Designing a nanobody against the transcriptional activator HlyU

Target, HlyU from a Phyllobacteriaceae bacterium: MSFLKKLFGLGGAAAPADEPAAETRDYKGYVIAAAPLREGAQWRLAGSVSRETDKGRQEHRFIRADVFADRADAIRFAFMKGERLVDELGENVFL

Starting nanobody, numbered sequentially along the chain: QVQLQESGGGLVQAGGSLRLSCAASGNTFSLLLMGWYRQAPGKEREFVAAISWQGRTGYADSVKGRFTISRDNAKNTVYLQMNSLKPEDTAVYYCASINADYWGQGTQVTVSS

Structure prediction before any mutation:
Amino acid sequence: MSFLKKLFGLGGAAAPADEPAAETRDYKGYVIAAAPLREGAQWRLAGSVSRETDKGRQEHRFIRADVFADRADAIRFAFMKGERLVDELGENVFL
Amino acid sequence: QVQLQESGGGLVQAGGSLRLSCAASGNTFSLLLMGWYRQAPGKEREFVAAISWQGRTGYADSVKGRFTISRDNAKNTVYLQMNSLKPEDTAVYYCASINADYWGQGTQVTVSS
Repeated sequence: MSFLKKLFGLGGAAAPADEPAAETRDYKGYVIAAAPLREGAQWRLAGSVSRETDKGRQEHRFIRADVFADRADAIRFAFMKGERLVDELGENVFL
Repeated sequence: QVQLQESGGGLVQAGGSLRLSCAASGNTFSLLLMGWYRQAPGKEREFVAAISWQGRTGYADSVKGRFTISRDNAKNTVYLQMNSLKPEDTAVYYCASINADYWGQGTQVTVSS
């Protein structure tokens, strides 16, 4: 389950030296994280939408087939995907 | 790779019913959150309904109480039961893997007044 360990730092082991921290953006009361996954010389589009509530943290993780040579492009499209999920689904993204 | 095939669309009179089916295949992650969207001519695509692998469901306000999403995980099939159809429900309906952002080709639903 390397995606979840990389995205949120789960597992606590020594991190791979080349795994950058996730970037986040606040959007309409949700937090969108852009956390592309390194796959050789490419970056796979991945991230999450989350929200804190008084009953705990809710989270939706996404990973797409798209890969990018430039990490900045993967980041940009991950934010676009997260924002579109919020606009279209709102709380239903957490089912 | 995700593959989604919709069926069950057609022409129906207002007040009628239709049931859409989506035959799905893909990795486990891509099938965890499935949904239906629709797009009418000249309008933006809109969310209709979603269902998690565990059967939790959610609906857009415009269809709540009239549409029911369900799934059969043994058959990897997702359904949309559409009751009390209105002309404003006329659209192409798309099955989607929400986690993987994959979409079927769509099925036309036309509700005549």

Nothing was measured experimentally; all structures and binding effects were computational predictions.

1. For binding to the target, tryptophan in place of Asp101, in the binder's CDR3, was predicted to be beneficial. Aspartate had formed salt bridges with target Arg64 and Lys81. Tryptophan gave these up but still lay against those residues, reached target Arg84 and Leu85, and hydrogen-bonded to Arg64 through its backbone. Binder Tyr37 and Asn99 also gained hydrogen bonds. The broader contact probably outweighed the lost charge pairing, and this candidate became the reference.

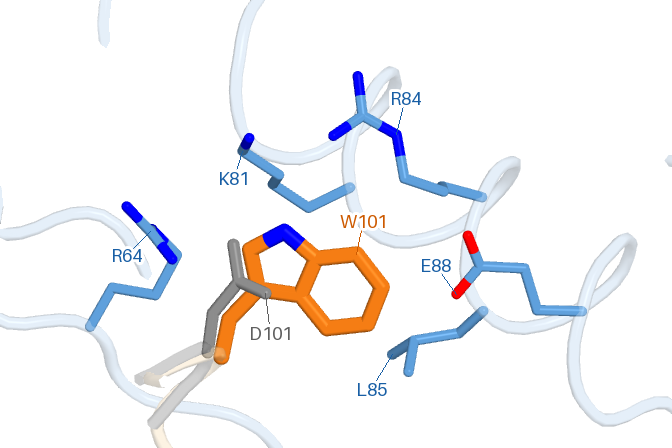
Tryptophan (new, orange) in place of Asp101 (old, gray), with target Arg64, Lys81, Arg84 and Leu85 in blue. These views use one predicted model apiece and draw its polar contacts as dashes; the text follows the consensus of the predictions, so the two can differ.

2. Lysine in place of Asn99, in CDR3, was expected to weaken the complex. Like asparagine, it rested against target His60 and bonded to the backbone of Arg61, but the backbone-to-backbone hydrogen bond with target Ile63 disappeared. Binder Phe29 and Leu33 also lost some packing, which may have added to the cost. The edit was dropped.

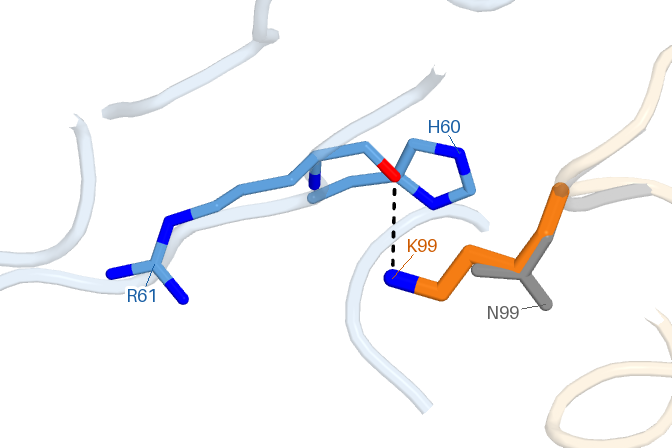
Lysine in place of Asn99 near target His60 and Arg61, with the old binder laid onto the new pose.

3. With serine in place of Ala100, in CDR3, the binder was predicted to bind far more loosely. Alanine had only grazed target Ile63 and Arg64. Serine made a backbone hydrogen bond to Arg64, but binder Asn99 and Arg56 lost their bonds to the target backbone at Arg61 and Leu95, respectively. Those losses seemed to exceed the gain, and the reference stood.

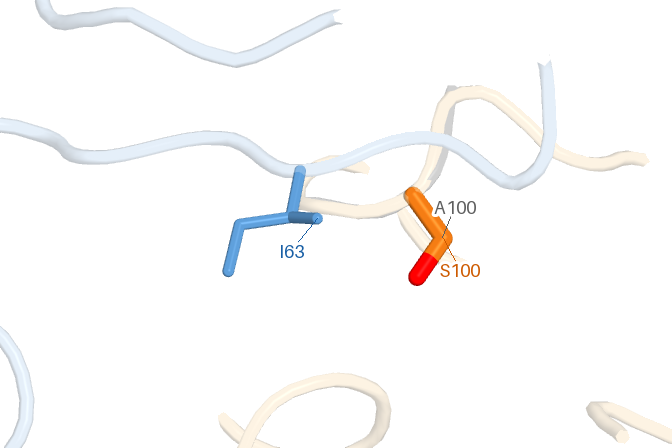
Serine in place of Ala100, beside target Ile63.

4. Should threonine in place of Ser52 (CDR2), lysine in place of Asn99 and aspartate in place of Trp101 (both CDR3) be adopted, the prediction was that the target would be held more tightly. Threonine sat against target Leu95, as serine had. Aspartate restored the salt bridges to target Arg64 and Lys81, and this time Lys99 kept the backbone pairing with target Ile63. No single edit could be credited, although lysine's earlier setback suggested that its effect depended on the surrounding sequence. All three edits entered the reference.

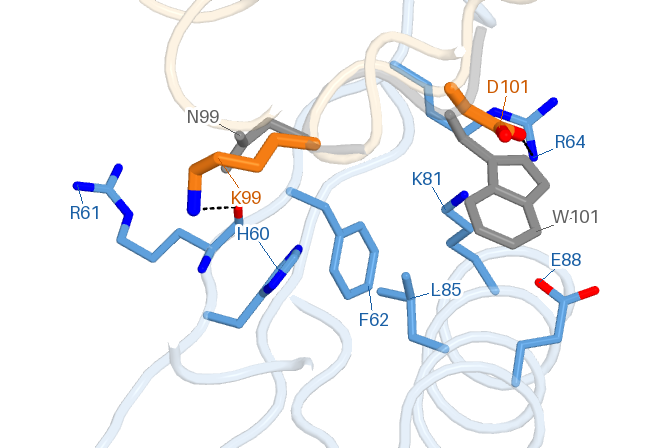
Aspartate in place of Trp101 and lysine in place of Asn99, with target His60, Arg61, Arg64 and Lys81.

5. Leucine in place of Phe29, in CDR1, appeared to impair predicted binding severely. The ring had lain across the target strand at Arg61, Phe62 and Ile63. Leucine met target Leu4 and Phe8 instead, and binder Lys99 lost its hydrogen bonds to the strand. A broad aromatic face may have been needed to seat both loops there. Phe29 stayed.

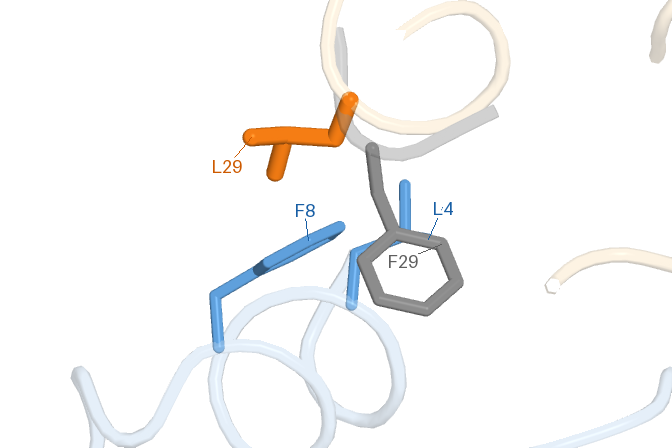
Leucine in place of Phe29 near target Leu4 and Phe8, with the old binder laid onto the new pose.

6. For modelled binding, serine in place of Thr57, in CDR2, was essentially inconsequential. Either residue only brushed target Leu95, and no other contacts changed, so threonine's extra methyl group probably did little at the interface. The reference kept Thr57.

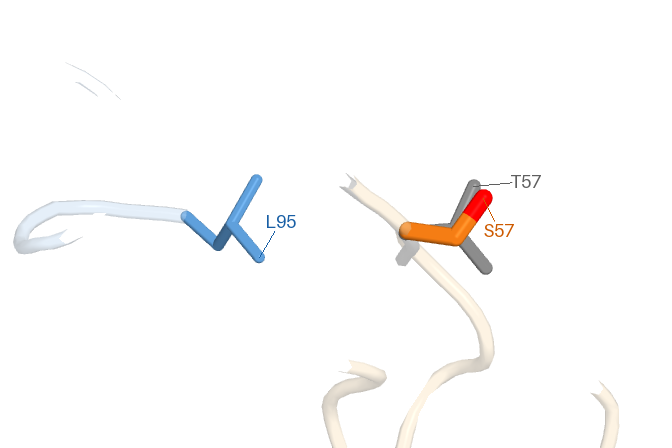
Serine in place of Thr57, beside target Leu95.

7. Serine in place of Ala100, tried again on the current reference, was expected to strengthen the complex. Where alanine had skimmed target Ile63 and Arg64, the serine hydroxyl now bonded to the backbone of Ile63, with nothing lost elsewhere. The same edit had fared badly in candidate 3, which differed at binder positions 52, 99 and 101. Hydrogen bonds demand precise geometry, and the newer sequence presumably placed the hydroxyl better. This candidate became the reference.

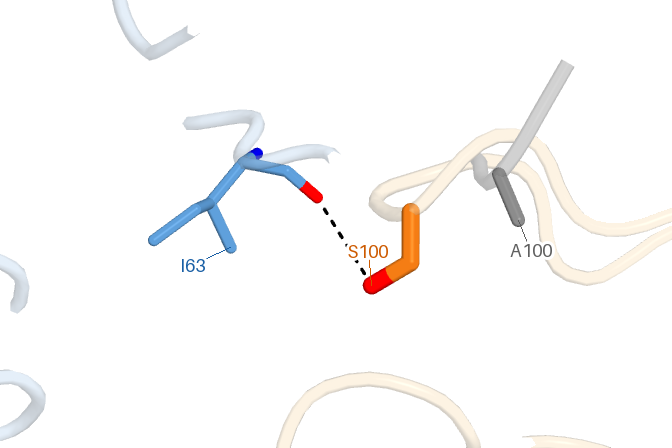
Serine in place of Ala100, shown with target Ile63.

8. With tyrosine in place of Leu33 (CDR1), tyrosine in place of Arg56 (CDR2) and glutamine in place of Ile98 (CDR3), the binder was predicted to bind far more loosely. Leu33 had lightly touched target His60 and Leu95, Arg56 had bonded to the backbone of Leu95, and the Ile98 backbone had bonded to target Lys81. The candidate could not be placed reliably on the target, so no new contacts explained the loss or singled out an edit. None was kept.

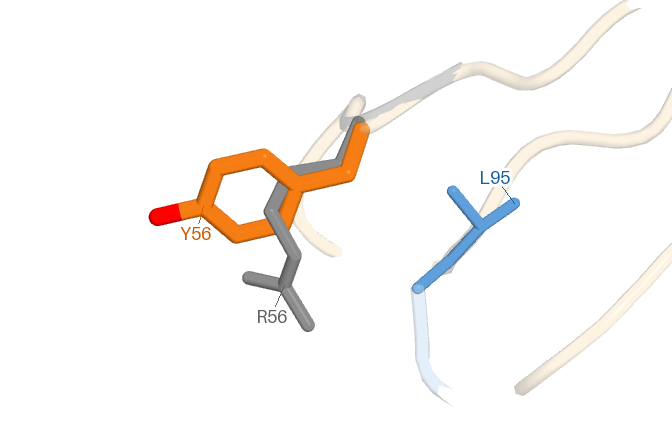
Tyrosine in place of Arg56 near target Leu95, with the candidate laid onto the earlier design's pose.

9. Should leucine replace Gly58, in CDR2, the target was expected to be held far more weakly. Glycine had made only glancing contact with target Asn92 and Leu95, and with leucine no dependable arrangement of the complex emerged. Glycine fits tight spaces and permits unusual backbone angles, and either property might have mattered. The reference was unchanged.

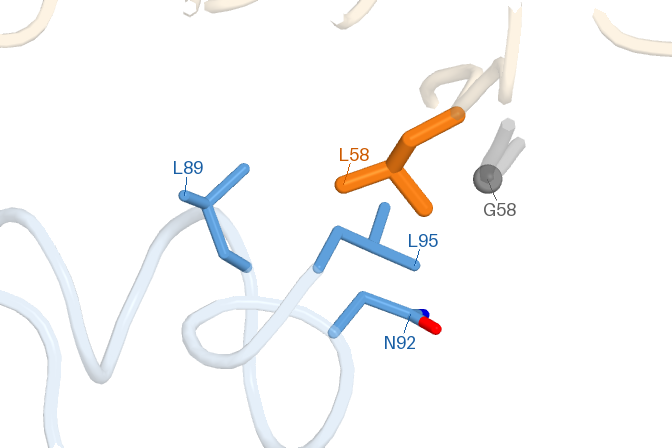
Leucine in place of Gly58, with target Leu89, Asn92 and Leu95.

10. Phenylalanine in place of Tyr102, in CDR3, appeared to have almost no effect on computed binding. Both rings rested on target Ala65, which suggested that the ring supplied the contact and the hydroxyl was dispensable. Tyrosine remained in the reference.

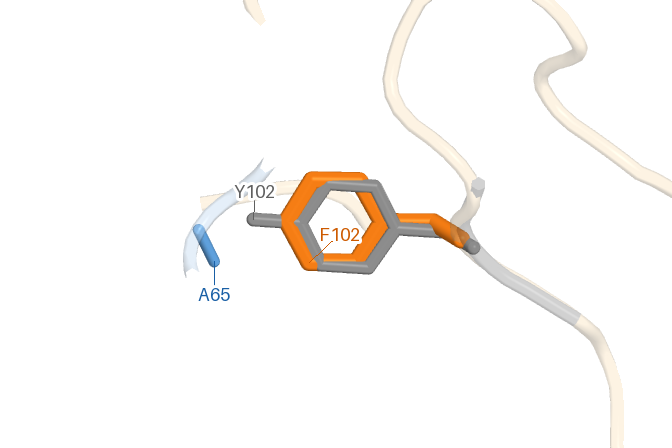
Phenylalanine in place of Tyr102, beside target Ala65.

11. For binding to the target, serine in place of Gly58 was predicted to be very harmful. Serine made more local contact than glycine, pressing against target Asn92 and Leu95 and hydrogen-bonding to Asn92. However, binder Phe47 lost its packing against target Glu88, as did binder Lys99 against target His60. Even a small side chain may have nudged the partners out of alignment, so a new hydrogen bond was no guarantee of improvement. The edit was discarded.

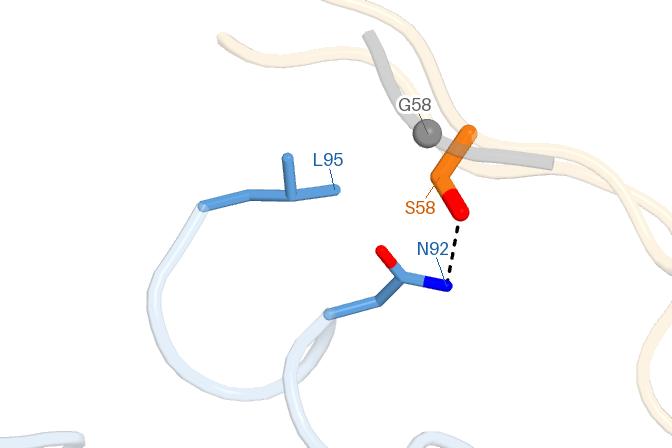
Serine in place of Gly58, with target Asn92 and Leu95.

12. Histidine in place of Gly58 was expected to weaken the complex greatly. The resulting structure was too uncertain to yield contacts. Hydrophobic, small polar and aromatic replacements had now all fared badly beside target Asn92 and Leu95, pointing to space or backbone shape as the likely constraint. Glycine stayed.

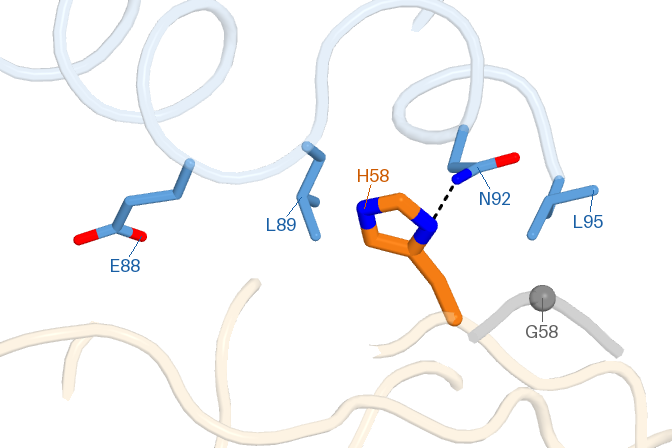
Histidine in place of Gly58, with target Glu88, Leu89, Asn92 and Leu95.

13. With tyrosine in place of Leu33, aspartate in place of Gly58 and valine in place of Ser100, one edit in each CDR, modelled binding was far looser. No trustworthy binding geometry was found. Valine lacked the hydroxyl that had bonded to target Ile63, and tyrosine added bulk near target His60 and Leu95. Losing Gly58 might have been enough by itself, but the effects could not be separated. The reference stood.

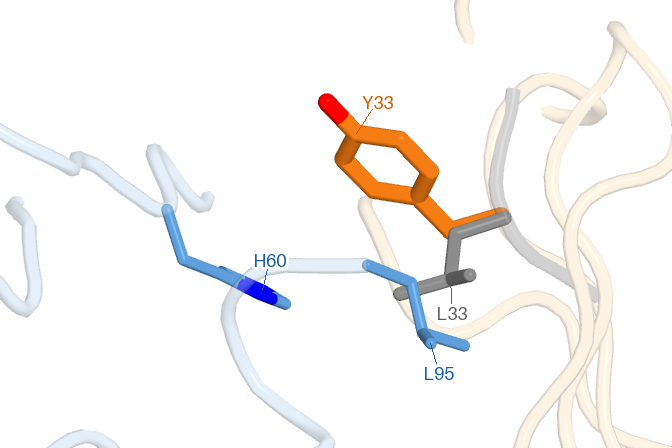
Tyrosine in place of Leu33 near target His60 and Leu95, with the candidate laid onto the earlier design's pose.

14. Should proline in place of Phe29 (CDR1), phenylalanine in place of Tyr59 (CDR2) and glutamine in place of Asp101 (CDR3) be adopted, the predicted hold on the target would be far weaker. Phe29 had nestled against target Phe8, Phe62 and Ile63, whereas proline found no lasting contact. Neutral glutamine still touched target Arg64 but could not form salt bridges, and binder Lys99 and Ser100 lost their bonds to the target backbone at Arg61 and Ile63, respectively. A new backbone hydrogen bond from Phe59 to target Asn92 apparently could not compensate. All three edits were dropped.

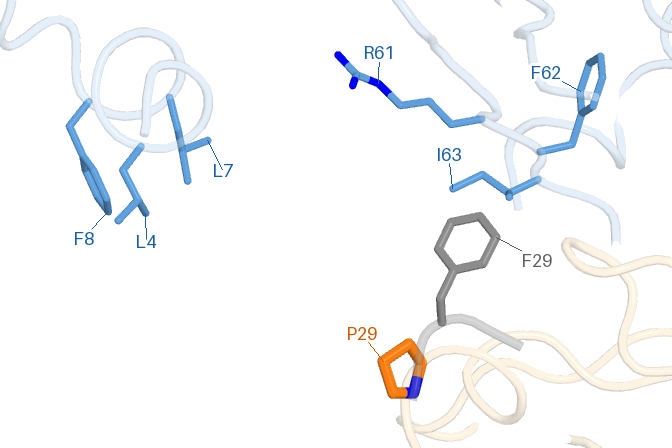
Proline in place of Phe29, with target Phe8, Arg61, Phe62 and Ile63.

15. Lysine in place of Tyr102 appeared to impair computed binding. The flexible chain scarcely reached target Ala65, where the ring had rested, and binder Ser100 lost its bond to target Ile63. Since phenylalanine had been tolerated, a ring here plausibly helped to steady CDR3. Tyr102 was retained.

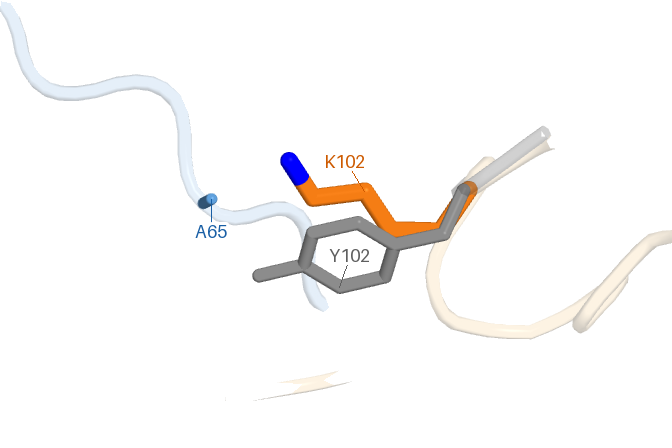
Lysine in place of Tyr102, beside target Ala65.

16. For predicted binding, glutamine in place of Arg56, in CDR2, was of little consequence. Arginine's hydrogen bond to the backbone of target Leu95 gave way to a faint contact, and binder Tyr102 no longer lay against target Ala65. The contacts did not explain why these losses cost so little. The reference kept arginine.

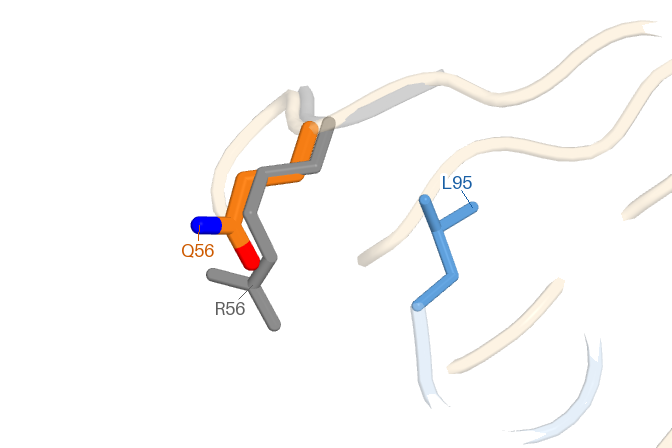
Glutamine in place of Arg56, beside target Leu95.

17. Tyrosine in place of Ser100 was expected to weaken the complex. It exchanged serine's hydrogen bond to the target backbone for packing against target Leu4 and Ile63. Meanwhile, binder Phe29 came away from target Phe62 and Ile63, and binder Lys99 lost its bond to target Arg61. The new ring probably competed with Phe29 for the same surface, and the edit was not kept.

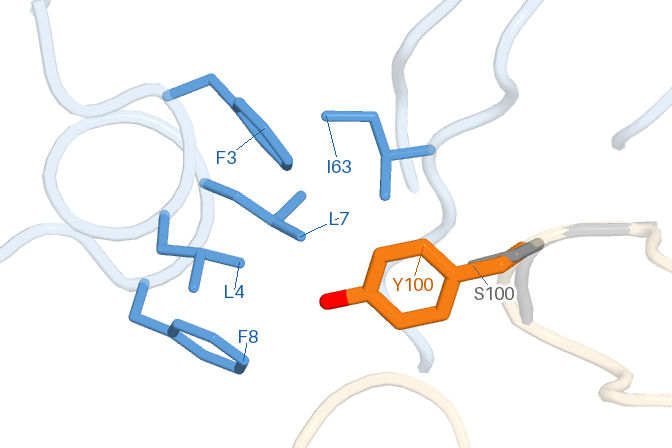
Tyrosine in place of Ser100, with target Phe3, Leu4, Leu7, Phe8 and Ile63.

18. With alanine in place of Gly58 (CDR2) and leucine in place of both Ile98 and Tyr102 (CDR3), the binder was predicted to bind far more loosely. Its position on the target was unresolved, leaving unknown the fate of the Ile98 bond to target Lys81 and the Tyr102 contact with target Ala65. The result fitted the earlier Gly58 replacements, although either leucine could have contributed. The reference was unchanged.

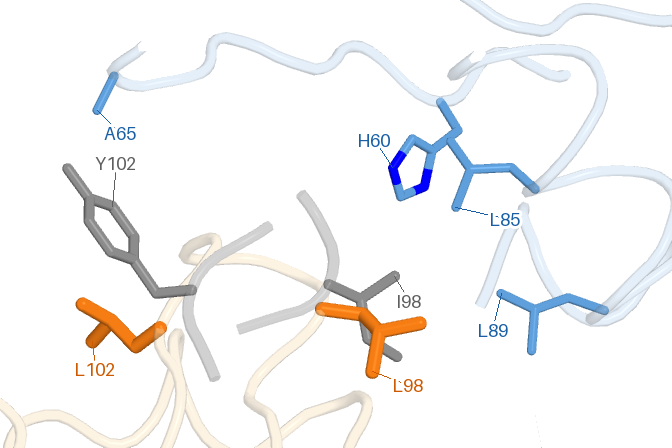
Leucine in place of both Ile98 and Tyr102, with target His60, Ala65, Leu85 and Leu89.

The best design overall was candidate 7, with threonine in place of Ser52, lysine in place of Asn99 and serine in place of Ala100; position 101 had returned to aspartate. Its predicted binding was far better than that of the starting nanobody, and its interface was modelled with confidence.

Final sequence: QVQLQESGGGLVQAGGSLRLSCAASGNTFSLLLMGWYRQAPGKEREFVAAITWQGRTGYADSVKGRFTISRDNAKNTVYLQMNSLKPEDTAVYYCASIKSDYWGQGTQVTVSS

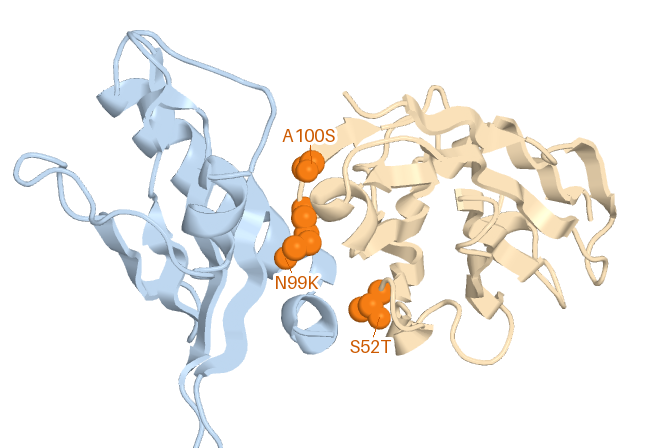
The whole final complex, with the target pale blue, the binder pale orange and the side chains that differ from the start as orange spheres.

The predictions favored a binder whose CDR3 hydrogen-bonded along the target strand from His60 to Ile63. Binder Lys99 and the small hydroxyl of Ser100 served this role alongside Thr52 and Asp101, although each had been harmful in an earlier setting. Binder Asp101 paired its negative charge with target Arg64 and Lys81, while tryptophan there had offered an alternative through broader packing in the starting sequence. Aromatic rings were favored at binder position 29, against target Phe8, Phe62 and Ile63, and at position 102, against target Ala65. Binder Thr52 met target Leu95, and framework Tyr37 and Phe47 covered the target helix around Glu88 and Leu89, though these framework residues were never varied.

Above all, the predictions favored keeping glycine at binder position 58. They also argued against removing the Phe29 ring, placing a bulky residue at 100 or putting lysine at 102, whereas serine at 57, glutamine at 56 and phenylalanine at 102 were tolerated. New local contacts did not pay off when they came at the expense of the hydrogen bonds between CDR3 and the target strand.